The surface that the binder covers on this target, a DUF2384 domain-containing protein from an unclassified Sphingomonas, is almost entirely helical. Alanine, leucine and phenylalanine side chains make up much of it, with arginines and other polar residues alongside. The binder, a 65-residue miniprotein, meets it mainly with its first two helices.

Target sequence: MSNQALLRDFAPAALRAFWRIANRWKINEQQQMLVLGINDWAILQTWRSGDVEYLPNETTIRLSHVFGIFKAINTLLRKPGAADDWLWKSNEAPFLSGQSAMQKMLSGRLGDLEEVRRYLDSELGS

Starting binder sequence: MISEAAVPLLLSLISAAGDGDPELAEIAETIADFVESNPSFSPPFVREVRRAVRRIRRARRRRRR

Every structure and binding effect described here is a computational prediction, not a measurement. Edits are always to the binder, and each mutant is built from and compared with the working design, the best one up to that point.

## Mutant 1: L13Y+F34M

L13Y+F34M likely disfavors complex formation, and strongly. In the starting design, L13 on the first helix lies against the target's A14, A17 and F67, while F34 on the second covers the target's L6 and F10. The mutant cannot be placed reliably on the target. Tyrosine may be too large and polar for its site, but the edits cannot be judged separately.

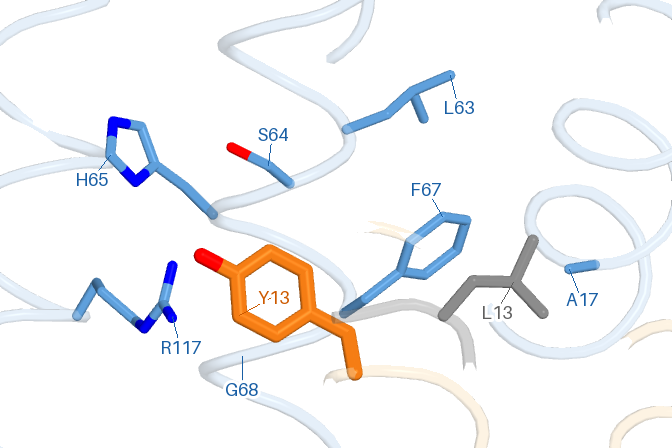
L13Y laid onto the earlier design's pose near target A17, S64 and F67, with the old side chain gray, the new one orange and target residues blue. Throughout, dashed lines are the polar contacts of just the one model drawn; the discussion ignores those that don't recur across predictions.

## Mutant 2: L13M

Variant L13M is predicted to be affinity-lowering. Methionine keeps the target's A14 and F67 but trades A17 for A13. Binder S15 reaches target K71, while binder A16 leaves target F67 and S12 loses its hydrogen bond to the backbone of target S64. Hydrophobicity alone seems insufficient here: leucine's branched shape probably fits better.

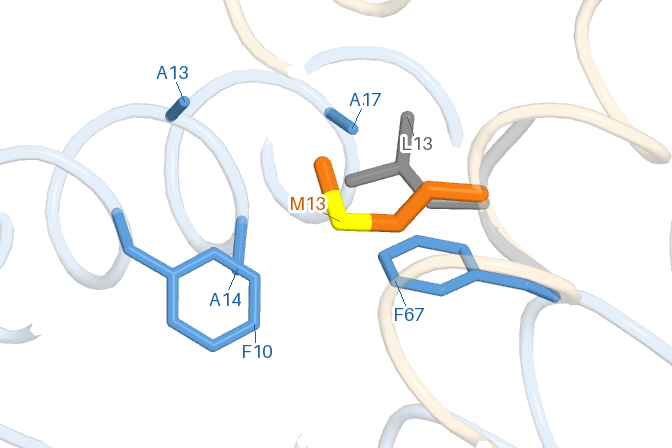
L13M among target A13, A14, A17 and F67.

## Mutant 3: D21Q+E23Y

The D21Q+E23Y substitution is expected to reduce affinity for the target sharply. D21, in the loop between the helices, forms salt bridges with the target's R20 and R24, and E23, early in the second helix, also pairs with R20. With both charges gone, no dependable binding mode emerges, suggesting that these arginines need acidic partners.

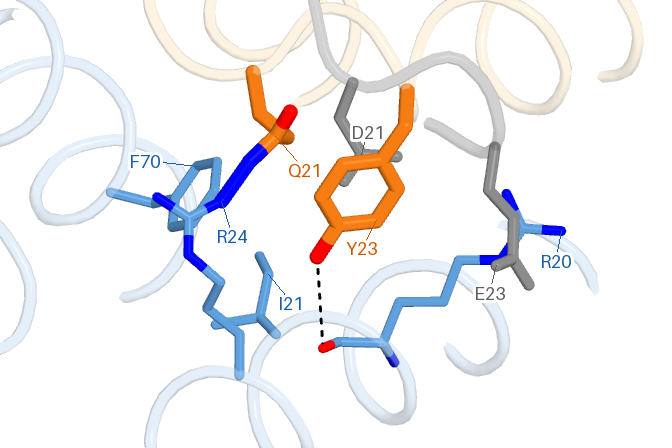
D21Q+E23Y beside target R20, I21 and R24.

## Mutant 4: E23R+L24F

E23R+L24F likely puts complex formation at a severe disadvantage. The first edit sets a positive charge where an acid paired with target R20. The second enlarges a leucine nestled among the target's A17, R20, I21 and F70. The resulting placement is too uncertain to read, and repulsion, crowding or both could be responsible.

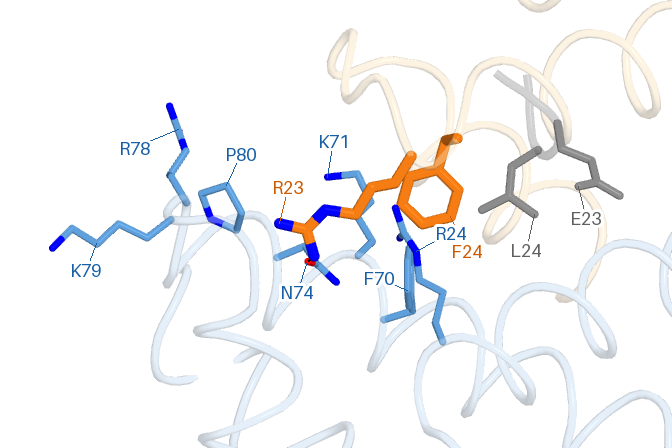
E23R+L24F with target R24, F70, K71 and N74.

## Mutant 5: M1P+D19V

Variant M1P+D19V is modelled as affinity-enhancing and becomes the working design. D19, at the end of the first helix, touched only the target's N74; valine adds F70 and K71. A nonpolar group plausibly suits that ring and the lysine's hydrocarbon stem. The terminal proline just grazes target N3, where methionine had no lasting contact, and binder S12 loses its hydrogen bond to target S64. Valine is the likelier contributor, though it is not tested alone.

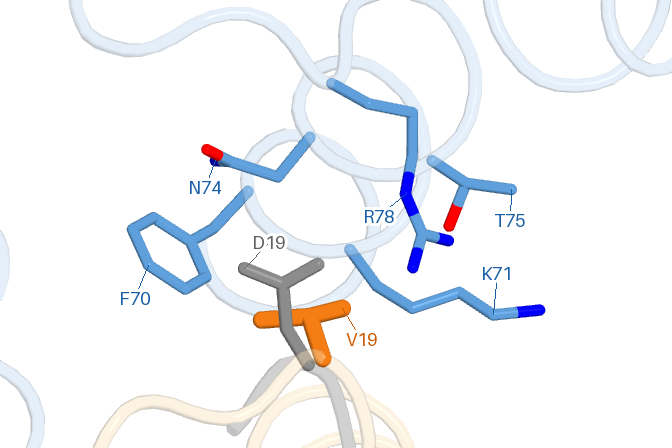
D19V next to target F70, K71 and N74.

## Mutant 6: L9A

The L9A substitution is predicted to reduce affinity for the target. From the first helix, L9 spans the target's A14, T60, L63 and F67. Alanine touches only F10 and S64, and binder F34 also loses target F10. The shorter side chain probably leaves a hydrophobic hollow unfilled.

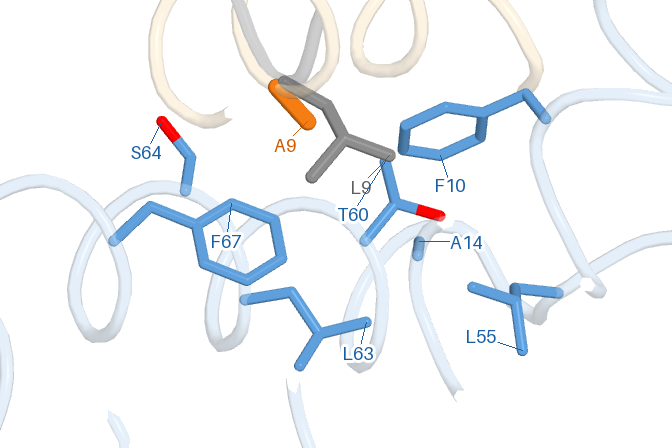
L9A facing target F10, A14, T60, L63, S64 and F67.

## Mutant 7: A6F+E23D

A6F+E23D likely disfavors complex formation. A6, early in the first helix, only brushes the target's L7 and T60, whereas phenylalanine rests on L7 and F10, and binder I2 picks up target L6. Aspartate at position 23 retains the salt bridge to target R20. With contacts gained or preserved, the interface offers no clear explanation.

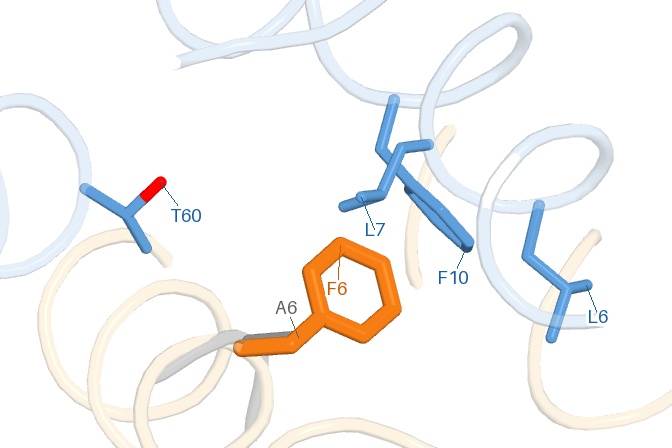
A6F near target L6, L7, F10 and T60.

## Mutant 8: T30E

Variant T30E is computed to be roughly affinity-preserving and is not kept. T30, on the second helix, has no persistent partner, while glutamate forms a salt bridge with target R16. At the rim of an interface, such a pair may only just repay the cost of displacing water.

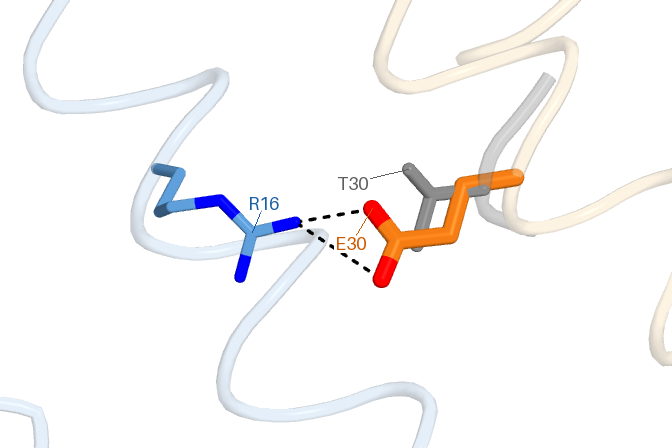
T30E and target R16.

## Mutant 9: A6L+F34Q

The A6L+F34Q substitution is expected to enhance affinity for the target, and both edits are carried forward. Leucine settles against the target's L6, L7 and F10, a nonpolar patch that alanine scarcely reached. Glutamine keeps target F10 but gives up the contact F34 had with target D9. Near the binder's N-terminus, I2 meets target L6 and S3 gains a backbone hydrogen bond to target N3. Better filling of the patch is a plausible cause, although glutamine's share is unknown.

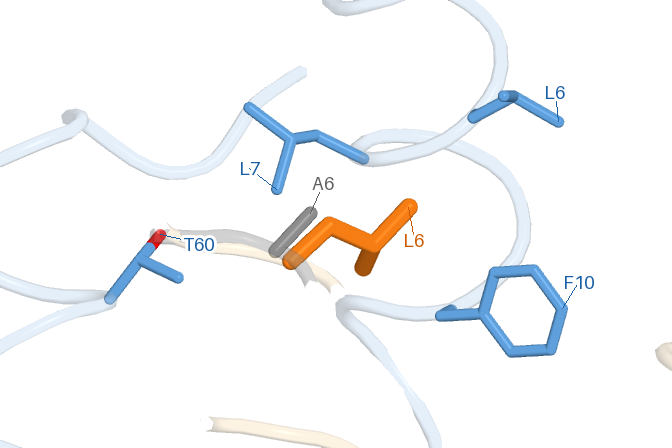
A6L with target L6, L7, F10 and T60.

## Mutant 10: I2L+L13R

I2L+L13R likely disfavors complex formation by a wide margin. Arginine abandons leucine's site at target A14, A17 and F67, hydrogen-bonds to the backbone of target S64 and comes close to the like charge of target R117. The binder shifts, and its residue 2 moves from target L6 to N3, L7, N57 and T60. A charge at the nonpolar position 13 is the more probable culprit.

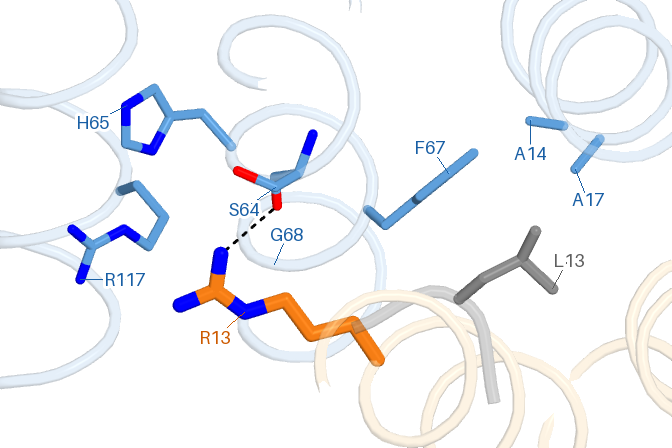
L13R with target A14, A17, S64, F67 and R117.

## Mutant 11: P8S

Variant P8S is predicted to be affinity-enhancing and joins the working design. Proline and serine alike only skim target S64 from the first helix. The differences lie nearby: binder S12 gains contact with target F67 and a hydrogen bond to target R117, while binder L6 loses target F10. Proline cannot donate a backbone hydrogen bond, so replacing it may let the helix settle more favorably.

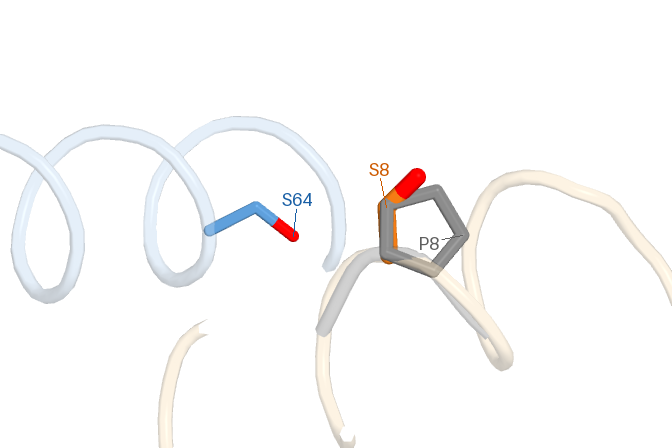
P8S beside target S64.

## Mutant 12: I2P+L10Y

The I2P+L10Y substitution is modelled as greatly reducing affinity for the target. Proline still touches target L6, and tyrosine, on the first helix, still touches target F10. However, binder V35 and F41 both lose F10. The bulkier, more polar tyrosine may disturb the cluster around that ring, though a proline effect cannot be excluded.

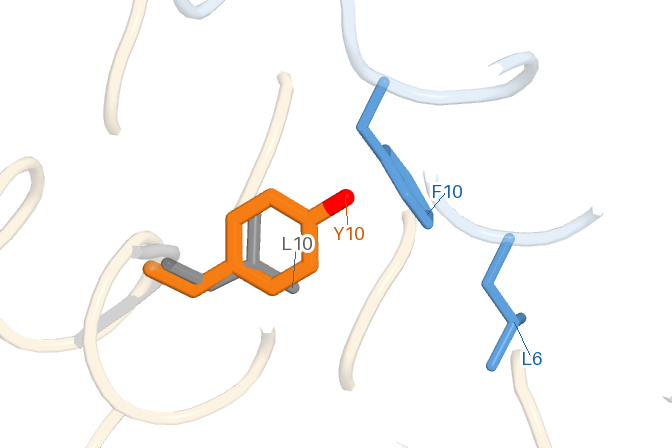
L10Y against target L6 and F10.

## Mutant 13: D21Y+S40L

D21Y+S40L likely works against complex formation. Tyrosine lies against the target's R24 and F70 but forfeits the salt bridges to R20 and R24, and binder L24 loses target R20. In a later loop, leucine at position 40 adds target M1 to serine's contact with target L6. The extra nonpolar contact apparently fails to make up for the lost charge pairing.

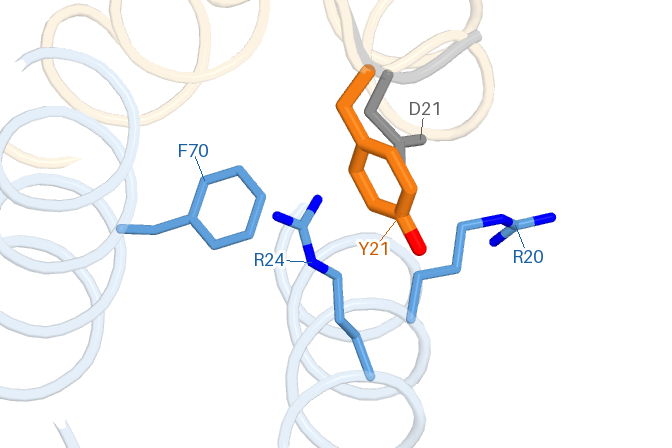
D21Y with target R20, R24 and F70.

## Mutant 14: L24K

Variant L24K is computed to be strongly affinity-lowering. It yields no trustworthy arrangement of the complex. The original leucine, on the second helix, fills the space among the target's A17, R20, I21 and F70. Lysine would bring a positive charge into this largely nonpolar site, beside an arginine, which probably explains the loss.

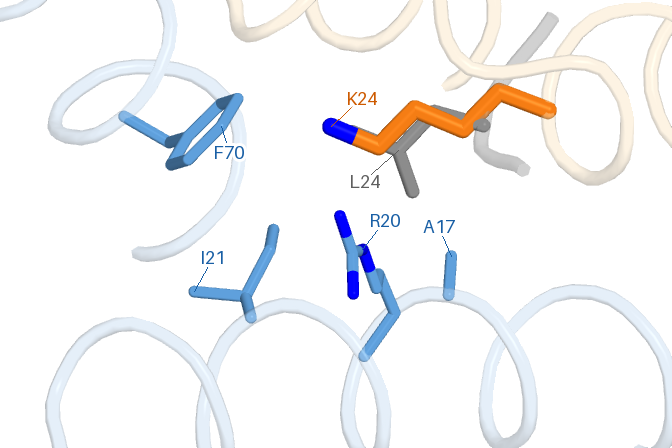
L24K laid onto the earlier design's pose among target A17, R20, I21 and F70.

## Mutant 15: S12A+F41W

The S12A+F41W substitution is predicted to weaken affinity for the target. Alanine, midway along the first helix, keeps the target's S64 and F67 but lacks the hydroxyl that bonded to R117. Tryptophan, at loop position 41, adds target L6 to the existing contact with target F10. The missing hydrogen bond may matter, as may the larger ring.

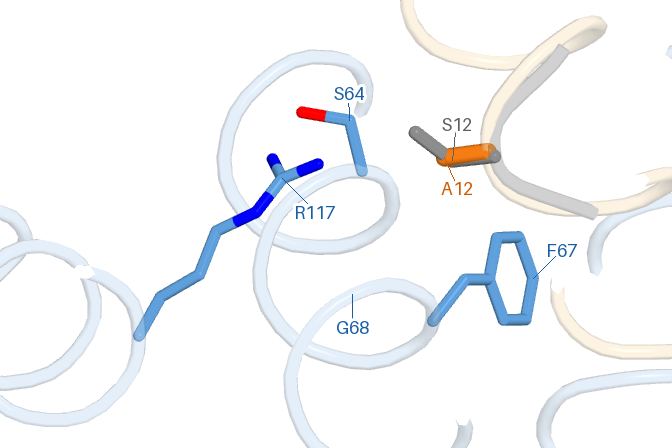
S12A with target S64, F67 and R117.

## Mutant 16: P1N+A16M

P1N+A16M likely hinders complex formation. Asparagine, like proline, hardly meets target N3. On the first helix, A16 touches only target F67, while methionine extends to I21, F70 and K71 as well. The contacts do not account for the decline, though a long, flexible side chain could be costly to accommodate here.

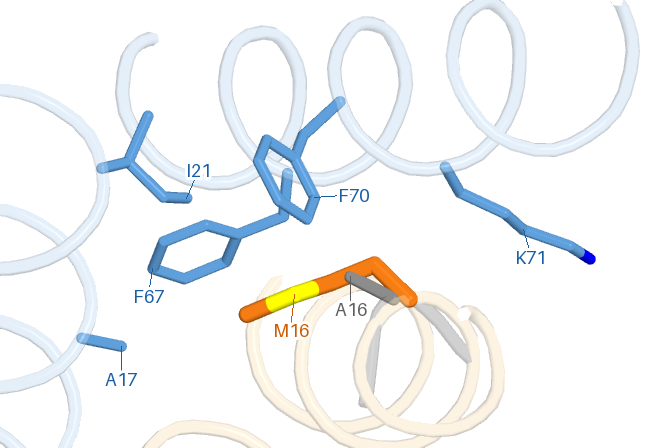
A16M among target I21, F67, F70 and K71.

## Mutant 17: L9W+V19N

Variant L9W+V19N is expected to be markedly affinity-lowering. Tryptophan gives up the target's L63 and F67 for L7, F10 and S64, and hydrogen-bonds to the backbone of target T60. Asparagine hydrogen-bonds to target N74 but loses K71. Binder S15 reaches target K71, yet S12 loses the target's S64, F67 and R117, and binder R63 nears the like-charged target R24. An oversized residue 9 may be prying the helix from its seat, although the edits are not separated.

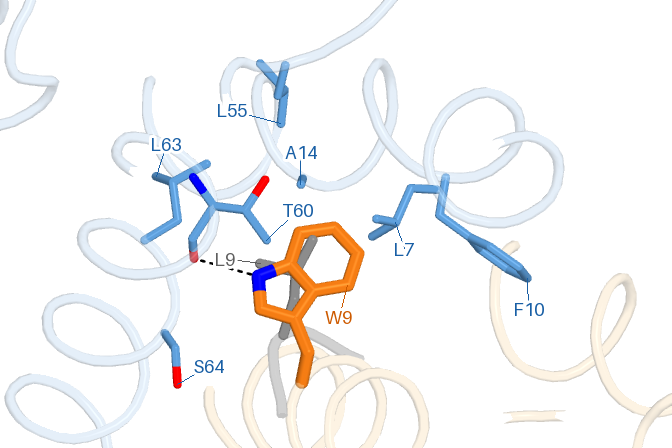
L9W with target L7, F10, T60, L63 and S64.

## Mutant 18: L10K+I31A

The L10K+I31A substitution is predicted to reduce affinity for the target substantially. Both positions still touch target F10, but alanine, on the second helix, no longer reaches target A13. Binder L9 and L13 gain target F10 as Q34 leaves it, L13 loses target A14, and S3 loses its backbone hydrogen bond to target N3. Adding charge and removing bulk around a hydrophobic ring could each be harmful.

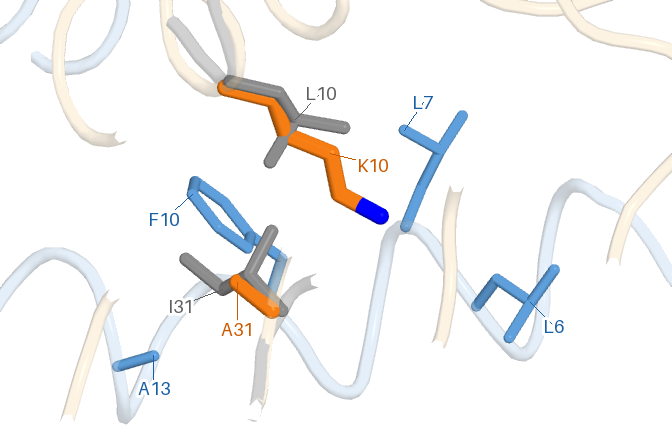
L10K+I31A around target F10 and A13.

## What this target wants from a binder

The best design overall is mutant 11, carrying M1P+A6L+P8S+D19V+F34Q. It is predicted to bind far better than the starting design, with a confidently modelled interface.

Final binder sequence: PISEALVSLLLSLISAAGVGDPELAEIAETIADQVESNPSFSPPFVREVRRAVRRIRRARRRRRR

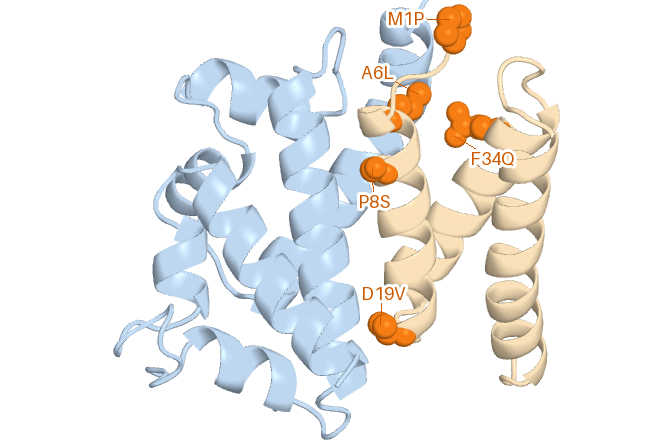
The whole final complex, with the target pale blue, the binder pale orange and side chains that differ from the start as orange spheres.

The predictions favor a core of medium-sized aliphatic side chains. Binder L9 and L13 cover the target's A14 and F67, and binder L24 sits against its A17, I21 and F70. These have the clearest support, since L9A, L13M and L24K each lower predicted affinity alone. Binder L10 and I31, with V35 and F41, enclose target F10. At the ends of the first helix, the predictions favor leucine at position 6 and valine at 19, though each arrives with another edit.

Among polar residues, they favor acids at binder positions 21 and 23, facing the target's arginines R20 and R24. They prefer serine to proline at position 8 and, less certainly, a serine at 12 that can reach target R117.

The predictions argue against positive charges or large aromatic replacements in the core, against shrinking its side chains, and against removing the acids. Additional contacts are no guarantee of improvement: this surface appears to reward side chains that fit without displacing their neighbors.